Client: One glutamate stands out at this site, on a helix where both antibody chains meet it. The target is the molybdopterin synthase sulfur carrier subunit from Pseudomonadota, and the binder is an antibody Fv.

The target sequence is: MSTKAVTDTVVPASNSNSIKVLFFARLREKMGFSEVNFALSQAVTVADLQVLLGEQYPHFFDLPQPILVAVNQEFAGPEQLIAIGDEVAFFPPVTGG

The starting design is: VH: QVQLVQSGAEVKKPGASVKVSCKAFGYTFIDHTIHWVRQAPGQGLEWVGWILPRDGTANYAQKFQGRVTMTRDTSISTAYMELSRLRSDDTAVYYCARRDEEKHVFDIWGQGTMVTVSS VL: DIQMTQSPSSVSASVGDRVTIACRASESIDKMLNWYQQRPGKAPQLLIYAADTLHSGVPSRFSGSGSGTDFTLTINSLQPEDFATYYCQQAHTGTRTFGGGTKLEIK

Computed backbone of the complex, before any changes:
């Protein structure tokens, strides 16, 4: 079930240790949802976030590679740190032709 | 030889804490999550949580939230599970298990650590 | 959370028999179902993953089948070393829920 959290006016959410995770195109279809608030207790790298996501949502491990990642709307490599409150988006690669 | 070796049996009183260790051999410790599973005497298997050793991120089953802490020391390739405010129904064998990166199954298990909680 | 129901809870059989163990998930888990064997006093060992794929070194007398909510483990010619408890485990969600187990006793 894809349900967006109502976070616009959330004072209690300022105490939440989470990030917003988005899935686009066929990744959304394979995951079964387009977004989730994902709990984190500390900053992690993009690479480690992917492991954590797969532990929580095992279909993540089945996503076709390679996967492109953006953190706060900027493309990021595997060593980029993700902080609490960040928005992380996953995209399939653009196919040629 | 890939294996996980756990600390020895523990006897505790209600209200105490216990810390079980799980030492990894034969593979790159920081690359695999470690899951913890327990089994009360005569009962089935119950998942407790996991830790990613590279950064120490852990996630716990809701039942144990607030009482369990998972940590590791990467310098000695060892994961730990600490369970606090013990009660008699925490009596169980506690296993650590490695998640295989390709099949995503628990392919290597420790031998188990018996924790007995009695007054 | 996904609940896993195993049946029967125990079974007695003779060497050479065919034994079938069932596992049902409370919601669809696709083929994300594993089987573990646990001998008395030992840690569980992986037997089958992805519902029907044998782990390396597992004898071909073991087979798994199913998808969705209903799964089966079959032992086609029971051997003395198969005396153990068998657990299914869903791997569809992060909680990795186990079934209650089926204890197989050799007559």
């Amino acid at each position: 079930m894809s349900t967006k959290a109502v976070t616009d006016t959330v004072v209690p959410a300022s105490n939440s240790n989470s990030i917003k995770v988005l899935f686009f195109a066929r990744l959304r279809e394979k995951m079964g949802f387009s977004e989730v608030n994902f709990a984190l207790s500390q900053a992690v790298t993009v690479a480690d976030l992917q492991v954590l996501l797969g532990e929580q949502y095992p279909h993540f491990f089945d996503l076709p590679q390679p996967i492109l990642v953006a953190v706060n709307q900027e493309f990021a490599g595997p060593e980029q740190l993700i902080a609490i409150g960040d928005e992380v988006a996953f995209f399939p690669p653009v196919t040629g032709g | 030889q890939v294996q996980l070796v756990q600390s020895g049996a523990e006897v505790k009183k209600p209200g105490a804490s216990v810390k079980v260790s799980c030492k990894a051999f034969g593979y790159t410790f920081i690359d695999h999550t470690i899951h913890w599973v327990r089994q009360a005497p005569g009962q089935g298997l119950e998942w407790v949580g996991w830790i990613l050793p590279r950064d120490g991120t852990a996630n716990y089953a809701q039942k144990f939230q607030g009482r369990v802490t998972m940590t590791r020391d990467t310098s000695i390739s060892t994961a730990y599970m600490e369970l606090s405010r013990l009660r008699s129904d925490d009596t169980a064998v506690y296993y650590c298990a490695r998640r295989d990166e390709e099949k995503h199954v628990f392919d290597i298990w420790g031998q188990g650590t018996m924790v007995t909680v009695s007054s | 959370d996904i609940q896993m129901t195993q049946s029967p809870s125990s079974v007695s059989a003779s060497v050479g028999d065919r034994v079938t163990i069932a596992c049902r998930a409370s919601e669809s888990i696709d083929k994300m179902l594993n089987w573990y064997q646990q001998r008395p006093g030992k840690a569980p060992q992986l037997l089958i993953y992805a519902a029907d794929t044998l782990h390396s070194g597992v004898p071909s007398r073991f087979s798994g089948s199913g998808s969705g909510t209903d799964f089966t483990l079959t032992i086609n010619s029971l051997q003395p070393e198969d005396f153990a408890t068998y657990y299914c485990q869903q791997a569809h969600t992060g909680t990795r829920t186990f079934g209650g187990g089926t204890k197989l006793e050799i007559k």

How does the antibody sit around that glutamate?

Consultant: The structures and binding effects I describe all come from computed models of the complex, and none is measured. Numbering runs sequentially along each chain, without an antibody numbering scheme.

Your glutamate is target E55. It forms salt bridges with VH R99 and VL R96 and hydrogen bonds with VH T33 and H35. On one side, CDR-H2 covers target Q42, D48, V51 and L52. On the other, CDR-H3 meets target F61, while the VL loops reach target Q56, P58 and H59. Each mutant is compared with the incumbent, the best design so far.

Client: What happens with D to T at VH position 55, in CDR-H2?

Consultant: Computed binding goes up, and this mutant becomes the incumbent. The aspartate places its negative charge near target D48. Threonine keeps the backbone hydrogen bond to target Q42 and rests against target V44 and D48. The likely benefit is that a repulsion gives way to a neutral contact.

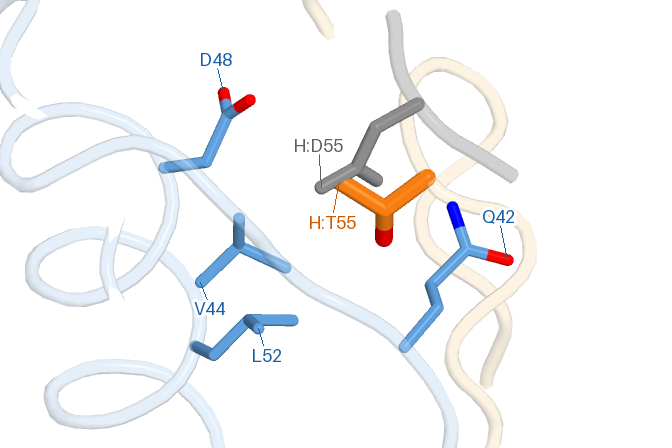
The change of D to T at VH position 55, with the old side chain gray, the new one orange, and target Q42, V44, D48 and L52 blue. Dashes in these pictures mark polar contacts in a single prediction; the description keeps to bonds found in a majority of the models.

Client: And T to I at VH position 57, in the same loop?

Consultant: Computed binding goes up a great deal, so isoleucine is carried forward too. Threonine touches target L52, while isoleucine reaches both L52 and Q42. A larger, nonpolar side chain probably covers that leucine better, enough to outweigh the loss of the VH T55 contact with target V44 and of a hydrogen bond from VH N59 to target Q56.

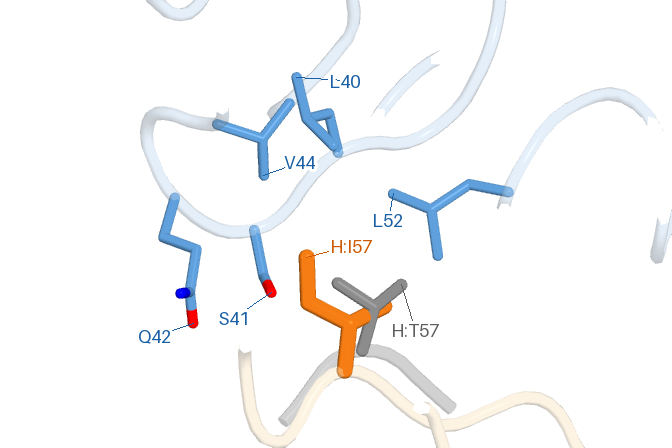
The change of T to I at VH position 57, beside target L40, S41, Q42, V44 and L52.

Client: How about R to K at VL position 96, in CDR-L3?

Consultant: Computed binding holds about level, and the incumbent stays. Lysine keeps the salt bridge to target E55 and hydrogen bonds to its backbone. CDR-H3 rearranges, though: VH R99 lets go of target E55 and F61, VH E101 meets F61 while nearing the like charge of E55, and VH H104 reaches target P58. These gains and losses seem to cancel.

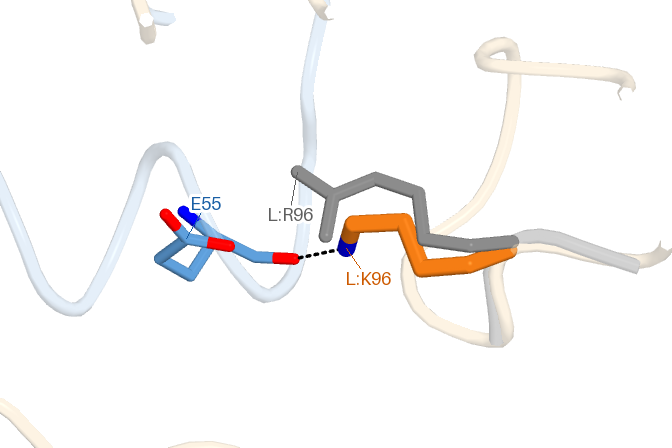
The change of R to K at VL position 96 near target E55, with the old binder laid onto the new pose.

Client: What does R to N at VH position 54, in CDR-H2, do?

Consultant: It sends computed binding down. Arginine forms a salt bridge with target D48. Asparagine still touches that aspartate and hydrogen bonds to it, but a neutral partner appears to be a poor substitute for an opposite charge.

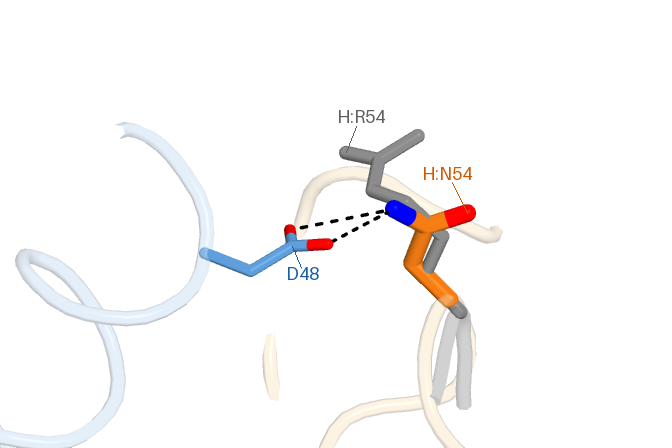
The change of R to N at VH position 54, with target D48.

Client: And H to N at VH position 35, in CDR-H1?

Consultant: Computed binding goes down sharply. Histidine hydrogen bonds to target E55, whereas asparagine, presumably too short, finds no lasting contact. The effect spreads: VH L52 comes off target D48, VH R99 comes off target F61, and VH E101 moves against F61, close to the negative charge of E55. The histidine may help organize this whole region.

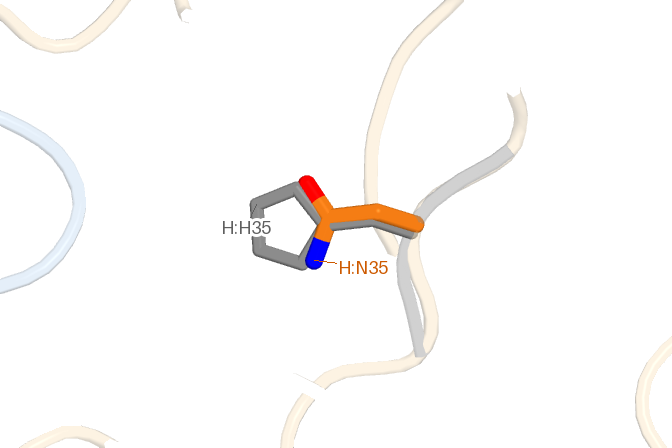
The change of H to N at VH position 35, with the old binder laid onto the new pose and no target residue near enough to draw.

Client: What about G to T at VL position 94, in CDR-L3?

Consultant: Here computed binding goes down. Glycine makes a backbone-to-backbone hydrogen bond with target Q56. Threonine lies against Q56 and still bonds to its backbone, but the direct pairing of main chains is gone. Having no side chain probably lets glycine come close enough for it.

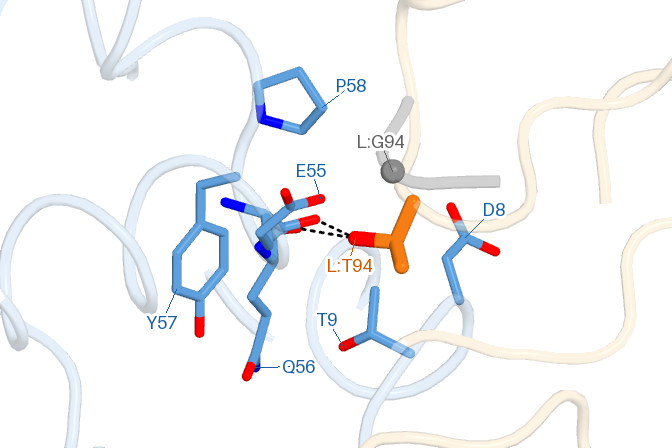
The change of G to T at VL position 94, among target D8, T9, E55, Q56, Y57 and P58.

Client: Suppose R to N at VH position 54 comes with R to K at VH position 99, in CDR-H3?

Consultant: Computed binding goes down a long way. VH N54 now has no stable contact, so the salt bridge to target D48 is lost. VH K99 keeps a salt bridge to target E55 but lacks arginine's packing against E55 and F61. The pose shifts, VH H35 and T33 lose a hydrogen bond and packing with E55 respectively, VH L52 leaves D48, and VH E101 approaches E55. The drop exceeds that for N54 alone, suggesting that position 99 supplies more than charge.

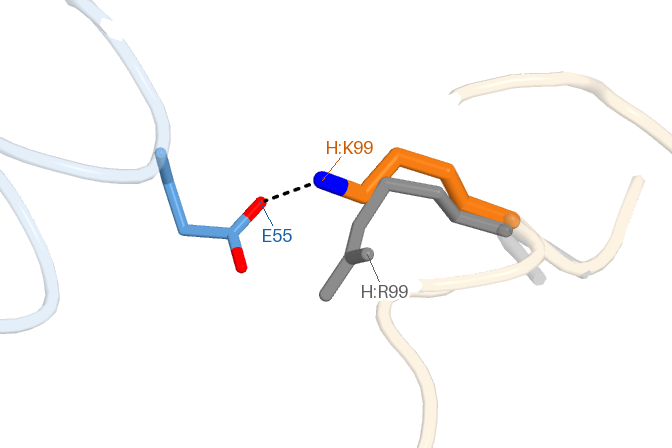
The change of R to K at VH position 99 near target E55, with the old binder laid onto the new pose.

Client: What of R to H at position 54 together with T to N at position 55, both in VH?

Consultant: That pair takes computed binding down steeply. Histidine offers target D48 a hydrogen bond in place of the salt bridge. Asparagine only grazes target Q42, V44 and D48, without threonine's backbone bond to Q42. VH L52 also loses D48, and VL R96 loses its salt bridge to target E55. The blame cannot be divided between the two changes.

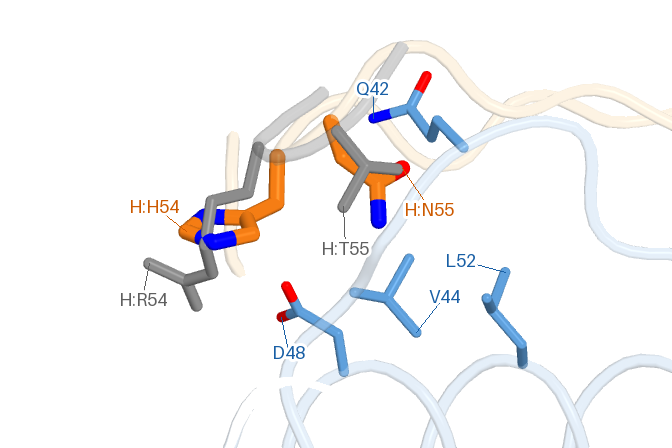
The changes of R to H at VH position 54 and T to N at VH position 55, with target Q42, V44, D48 and L52.

Client: And L to Y at VH position 52, in CDR-H2, with H to P at VH position 104, in CDR-H3?

Consultant: Computed binding goes up, and both changes enter the incumbent. Tyrosine keeps leucine's packing against target D48, V51 and L52 and adds a hydrogen bond to D48. Proline retains histidine's contact with target F61 and also meets target P58, a nonpolar pairing that should suit its ring. Meanwhile VL D30 trades its hydrogen bond to target H59 for packing. Either change, or both, could account for the gain.

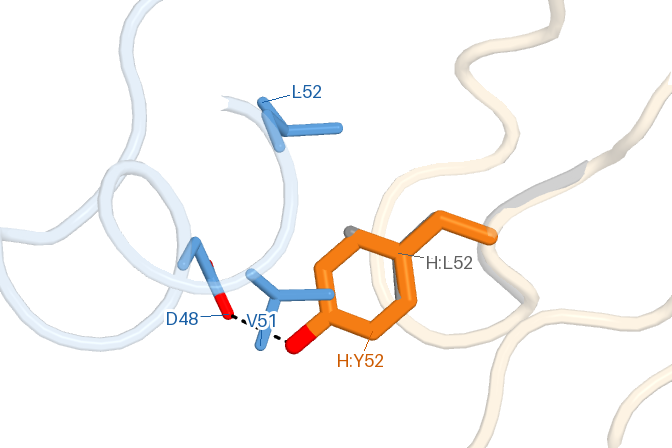
The change of L to Y at VH position 52 near target D48, V51 and L52, with the old binder laid onto the new pose.

Client: What if that tyrosine grows, Y to W at VH position 52?

Consultant: Computed binding is about the same, so tyrosine stays. Tryptophan also hydrogen bonds to target D48 and covers target V51 and L52, although packing against D48 and the backbone bond from VH T55 to target Q42 disappear. Either large aromatic with a hydrogen bond donor seems to serve.

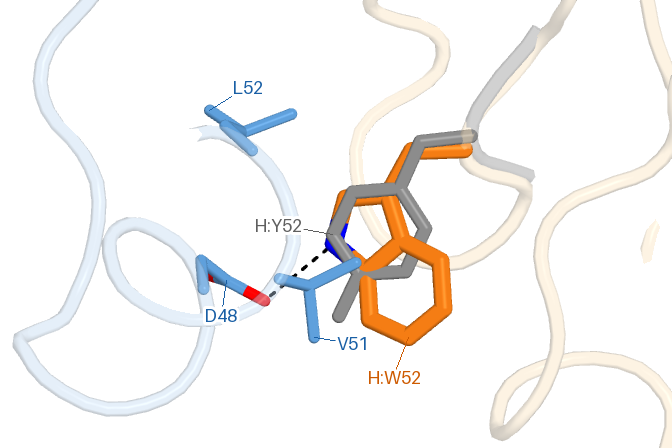
The change of Y to W at VH position 52, against target D48, V51 and L52.

Client: How does D to E at VL position 30, in CDR-L1, fare?

Consultant: It leaves computed binding essentially unchanged and is not kept. Aspartate leans on target H59, and the longer glutamate hydrogen bonds to it. However, VL H92 loses its own bond and packing with H59, so one partner may simply replace another.

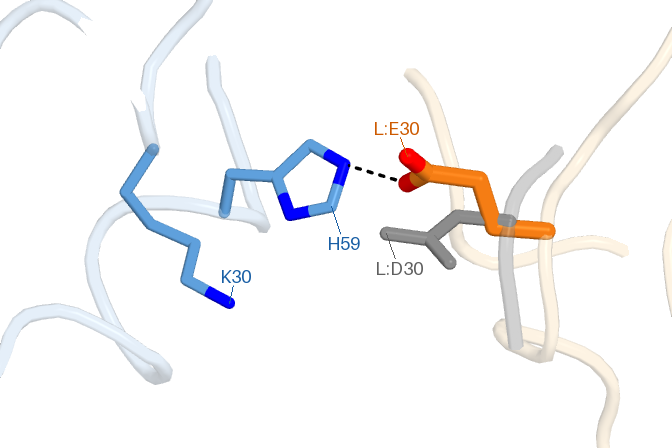
The change of D to E at VL position 30, with target K30 and H59.

Client: And Y to H at VH position 52?

Consultant: With histidine, computed binding goes down. The smaller ring still touches target D48 and L52, but it misses target V51 and makes no hydrogen bond to D48. Tyrosine and tryptophan manage both, which suggests that an aromatic ring needs enough reach to work here.

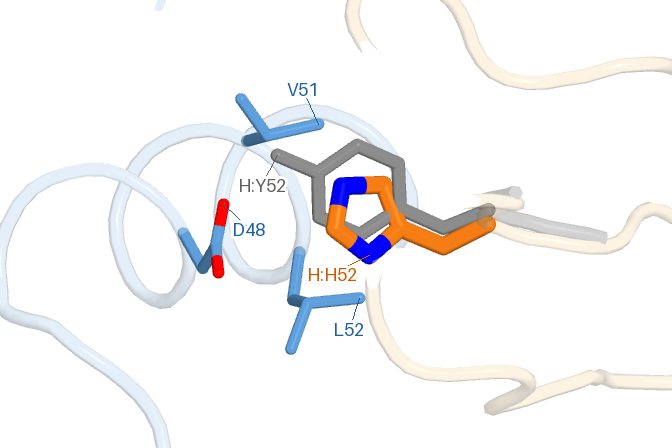
The change of Y to H at VH position 52, beside target D48, V51 and L52.

Client: What comes of E to R at VH position 102, in CDR-H3, plus G to I at VL position 94?

Consultant: Computed binding goes down. VH position 102 is marginal either way: glutamate brushes target F61, and arginine brushes F61 and Q65. Isoleucine presses against target E55 and Q56 but gives up glycine's main-chain bond. The pose shifts, and target H59 loses VL H92 while gaining a hydrogen bond from VL D30. This fits the earlier threonine result at VL position 94, though neither change is isolated here.

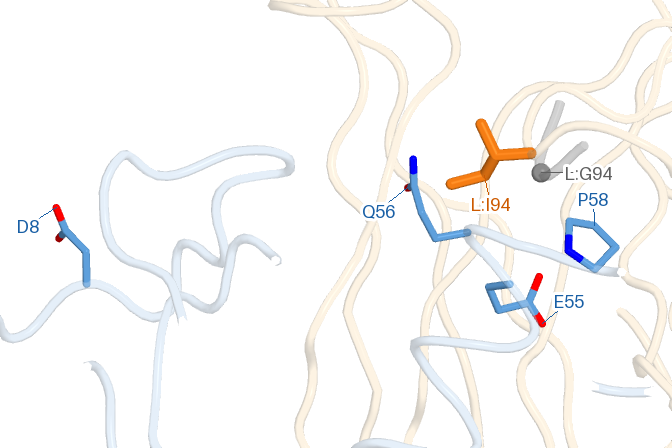
The change of G to I at VL position 94, among target D8, E55, Q56 and P58.

Client: Take I to W at VH position 57 with T to S at VL position 93, in CDR-L3. What then?

Consultant: The pair brings computed binding down. Tryptophan keeps target L52 but leaves target Q42 to spread over A39, L40 and S41. Threonine and serine alike only skim target Q56 and P58, and VL D30 gains a hydrogen bond to target H59. These contacts do not clearly explain the drop.

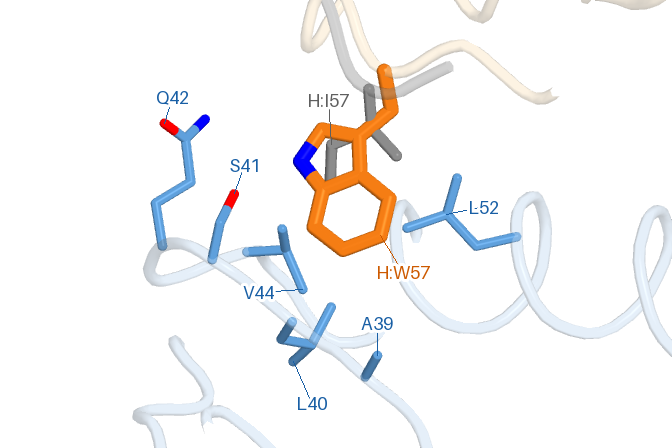
The change of I to W at VH position 57, with target A39, L40, S41, Q42, V44 and L52.

Client: What about D to S at VL position 30?

Consultant: Computed binding hardly moves, and the incumbent stands. Aspartate rests against target H59, which serine scarcely reaches. With aspartate, glutamate and serine all comparable, neither charge nor length seems to matter much here.

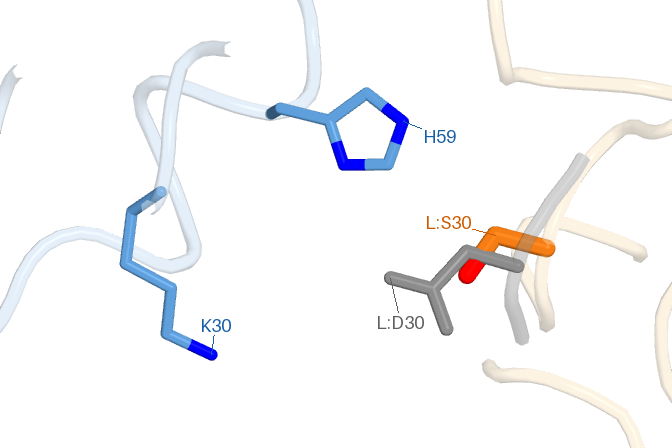
The change of D to S at VL position 30, near target K30 and H59.

Client: And W to L at position 50 with Y to L at position 52, both in CDR-H2 of VH?

Consultant: Computed binding goes down, and the antibody adopts a different pose. VH W50 lies against target L52 and E55, while its replacement meets target E55 and Q56. Leucine at VH position 52 keeps target V51 and L52 but loses tyrosine's bond and packing with D48. The large rings may help seat the loop on the helix, though their separate roles are unresolved.

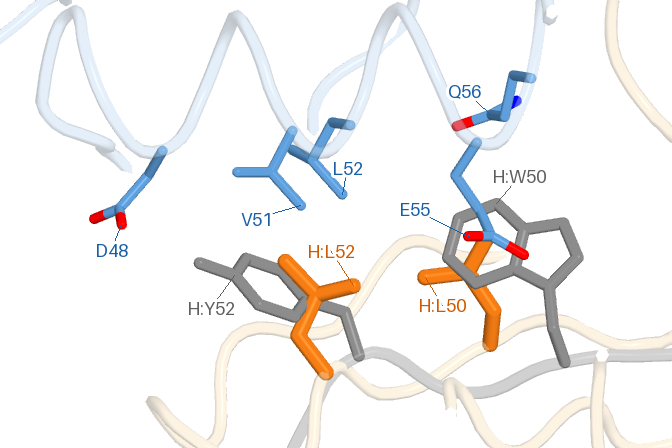
The changes of W to L at VH position 50 and Y to L at VH position 52, with target D48, V51, L52, E55 and Q56.

Client: What does H to T at VL position 92, in CDR-L3, give?

Consultant: There is no real difference in computed binding, so histidine remains. It packs against target H59 and hydrogen bonds to it, whereas threonine makes only glancing contact with target P58 and H59. VL D30 picks up a hydrogen bond to H59, which may compensate.

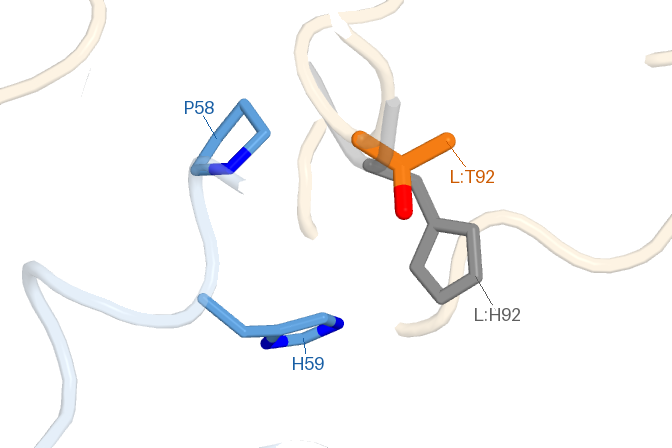
The change of H to T at VL position 92, beside target P58 and H59.

Client: How about R to Y at VH position 99 with T to R at VL position 93?

Consultant: Computed binding goes down heavily. Tyrosine touches target E55 but loses arginine's salt bridge and its contact with target F61. VL R93, like threonine, stays at the fringe of target Q56 and P58. VH P104 comes away from P58 and F61, and VH E101 moves onto F61, near the like charge of E55, although VL R96 gains a bond to the E55 backbone. Losing VH R99 is the likelier cause, but the changes come together.

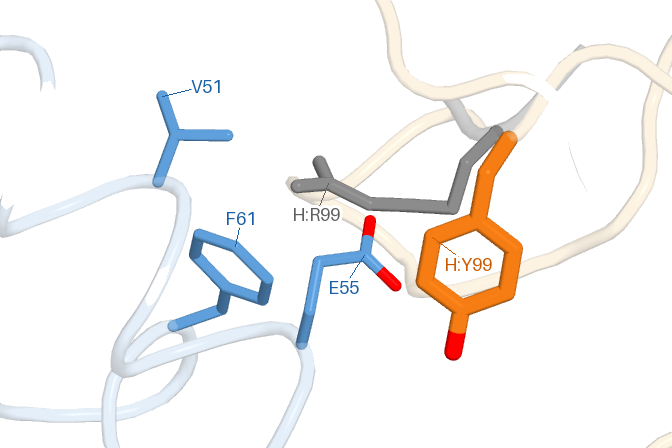
The change of R to Y at VH position 99, with target V51, E55 and F61.

Client: Which design ranks best overall?

Consultant: The incumbent, whose changes are all in VH: L to Y at position 52, D to T at position 55, T to I at position 57 and H to P at position 104. Its computed binding is far above that of the starting design, and its interface is predicted with confidence.

Its sequence is: VH: QVQLVQSGAEVKKPGASVKVSCKAFGYTFIDHTIHWVRQAPGQGLEWVGWIYPRTGIANYAQKFQGRVTMTRDTSISTAYMELSRLRSDDTAVYYCARRDEEKPVFDIWGQGTMVTVSS VL: DIQMTQSPSSVSASVGDRVTIACRASESIDKMLNWYQQRPGKAPQLLIYAADTLHSGVPSRFSGSGSGTDFTLTINSLQPEDFATYYCQQAHTGTRTFGGGTKLEIK

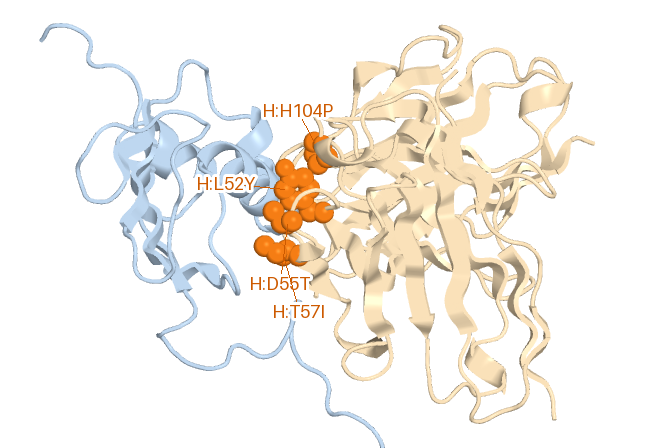
The whole final complex, with the target pale blue, the binder pale orange and the side chains that differ from the start as orange spheres.

Client: So what does this target want from a binder?

Consultant: The predictions favor surrounding target E55 with hydrogen bond donors and positive charge: histidine at VH position 35, arginine at VH position 99, and arginine or lysine at VL position 96. Near target D48, they favor arginine at VH position 54 and threonine over aspartate at VH position 55. Target V51 and L52 suit tyrosine or tryptophan at VH position 52, with VH I57 and W50 also covering that leucine. VH P104 fits against target P58 and F61, though its own contribution is untested, and glycine at VL position 94 preserves the backbone pairing with target Q56. VL positions 30 and 92 tolerate the individual changes tried.

The predictions count against an acid beside target D48, neutral replacements for the salt-bridging VH arginines, smaller side chains that fall short at VH positions 35 and 52, and added bulk at VL position 94.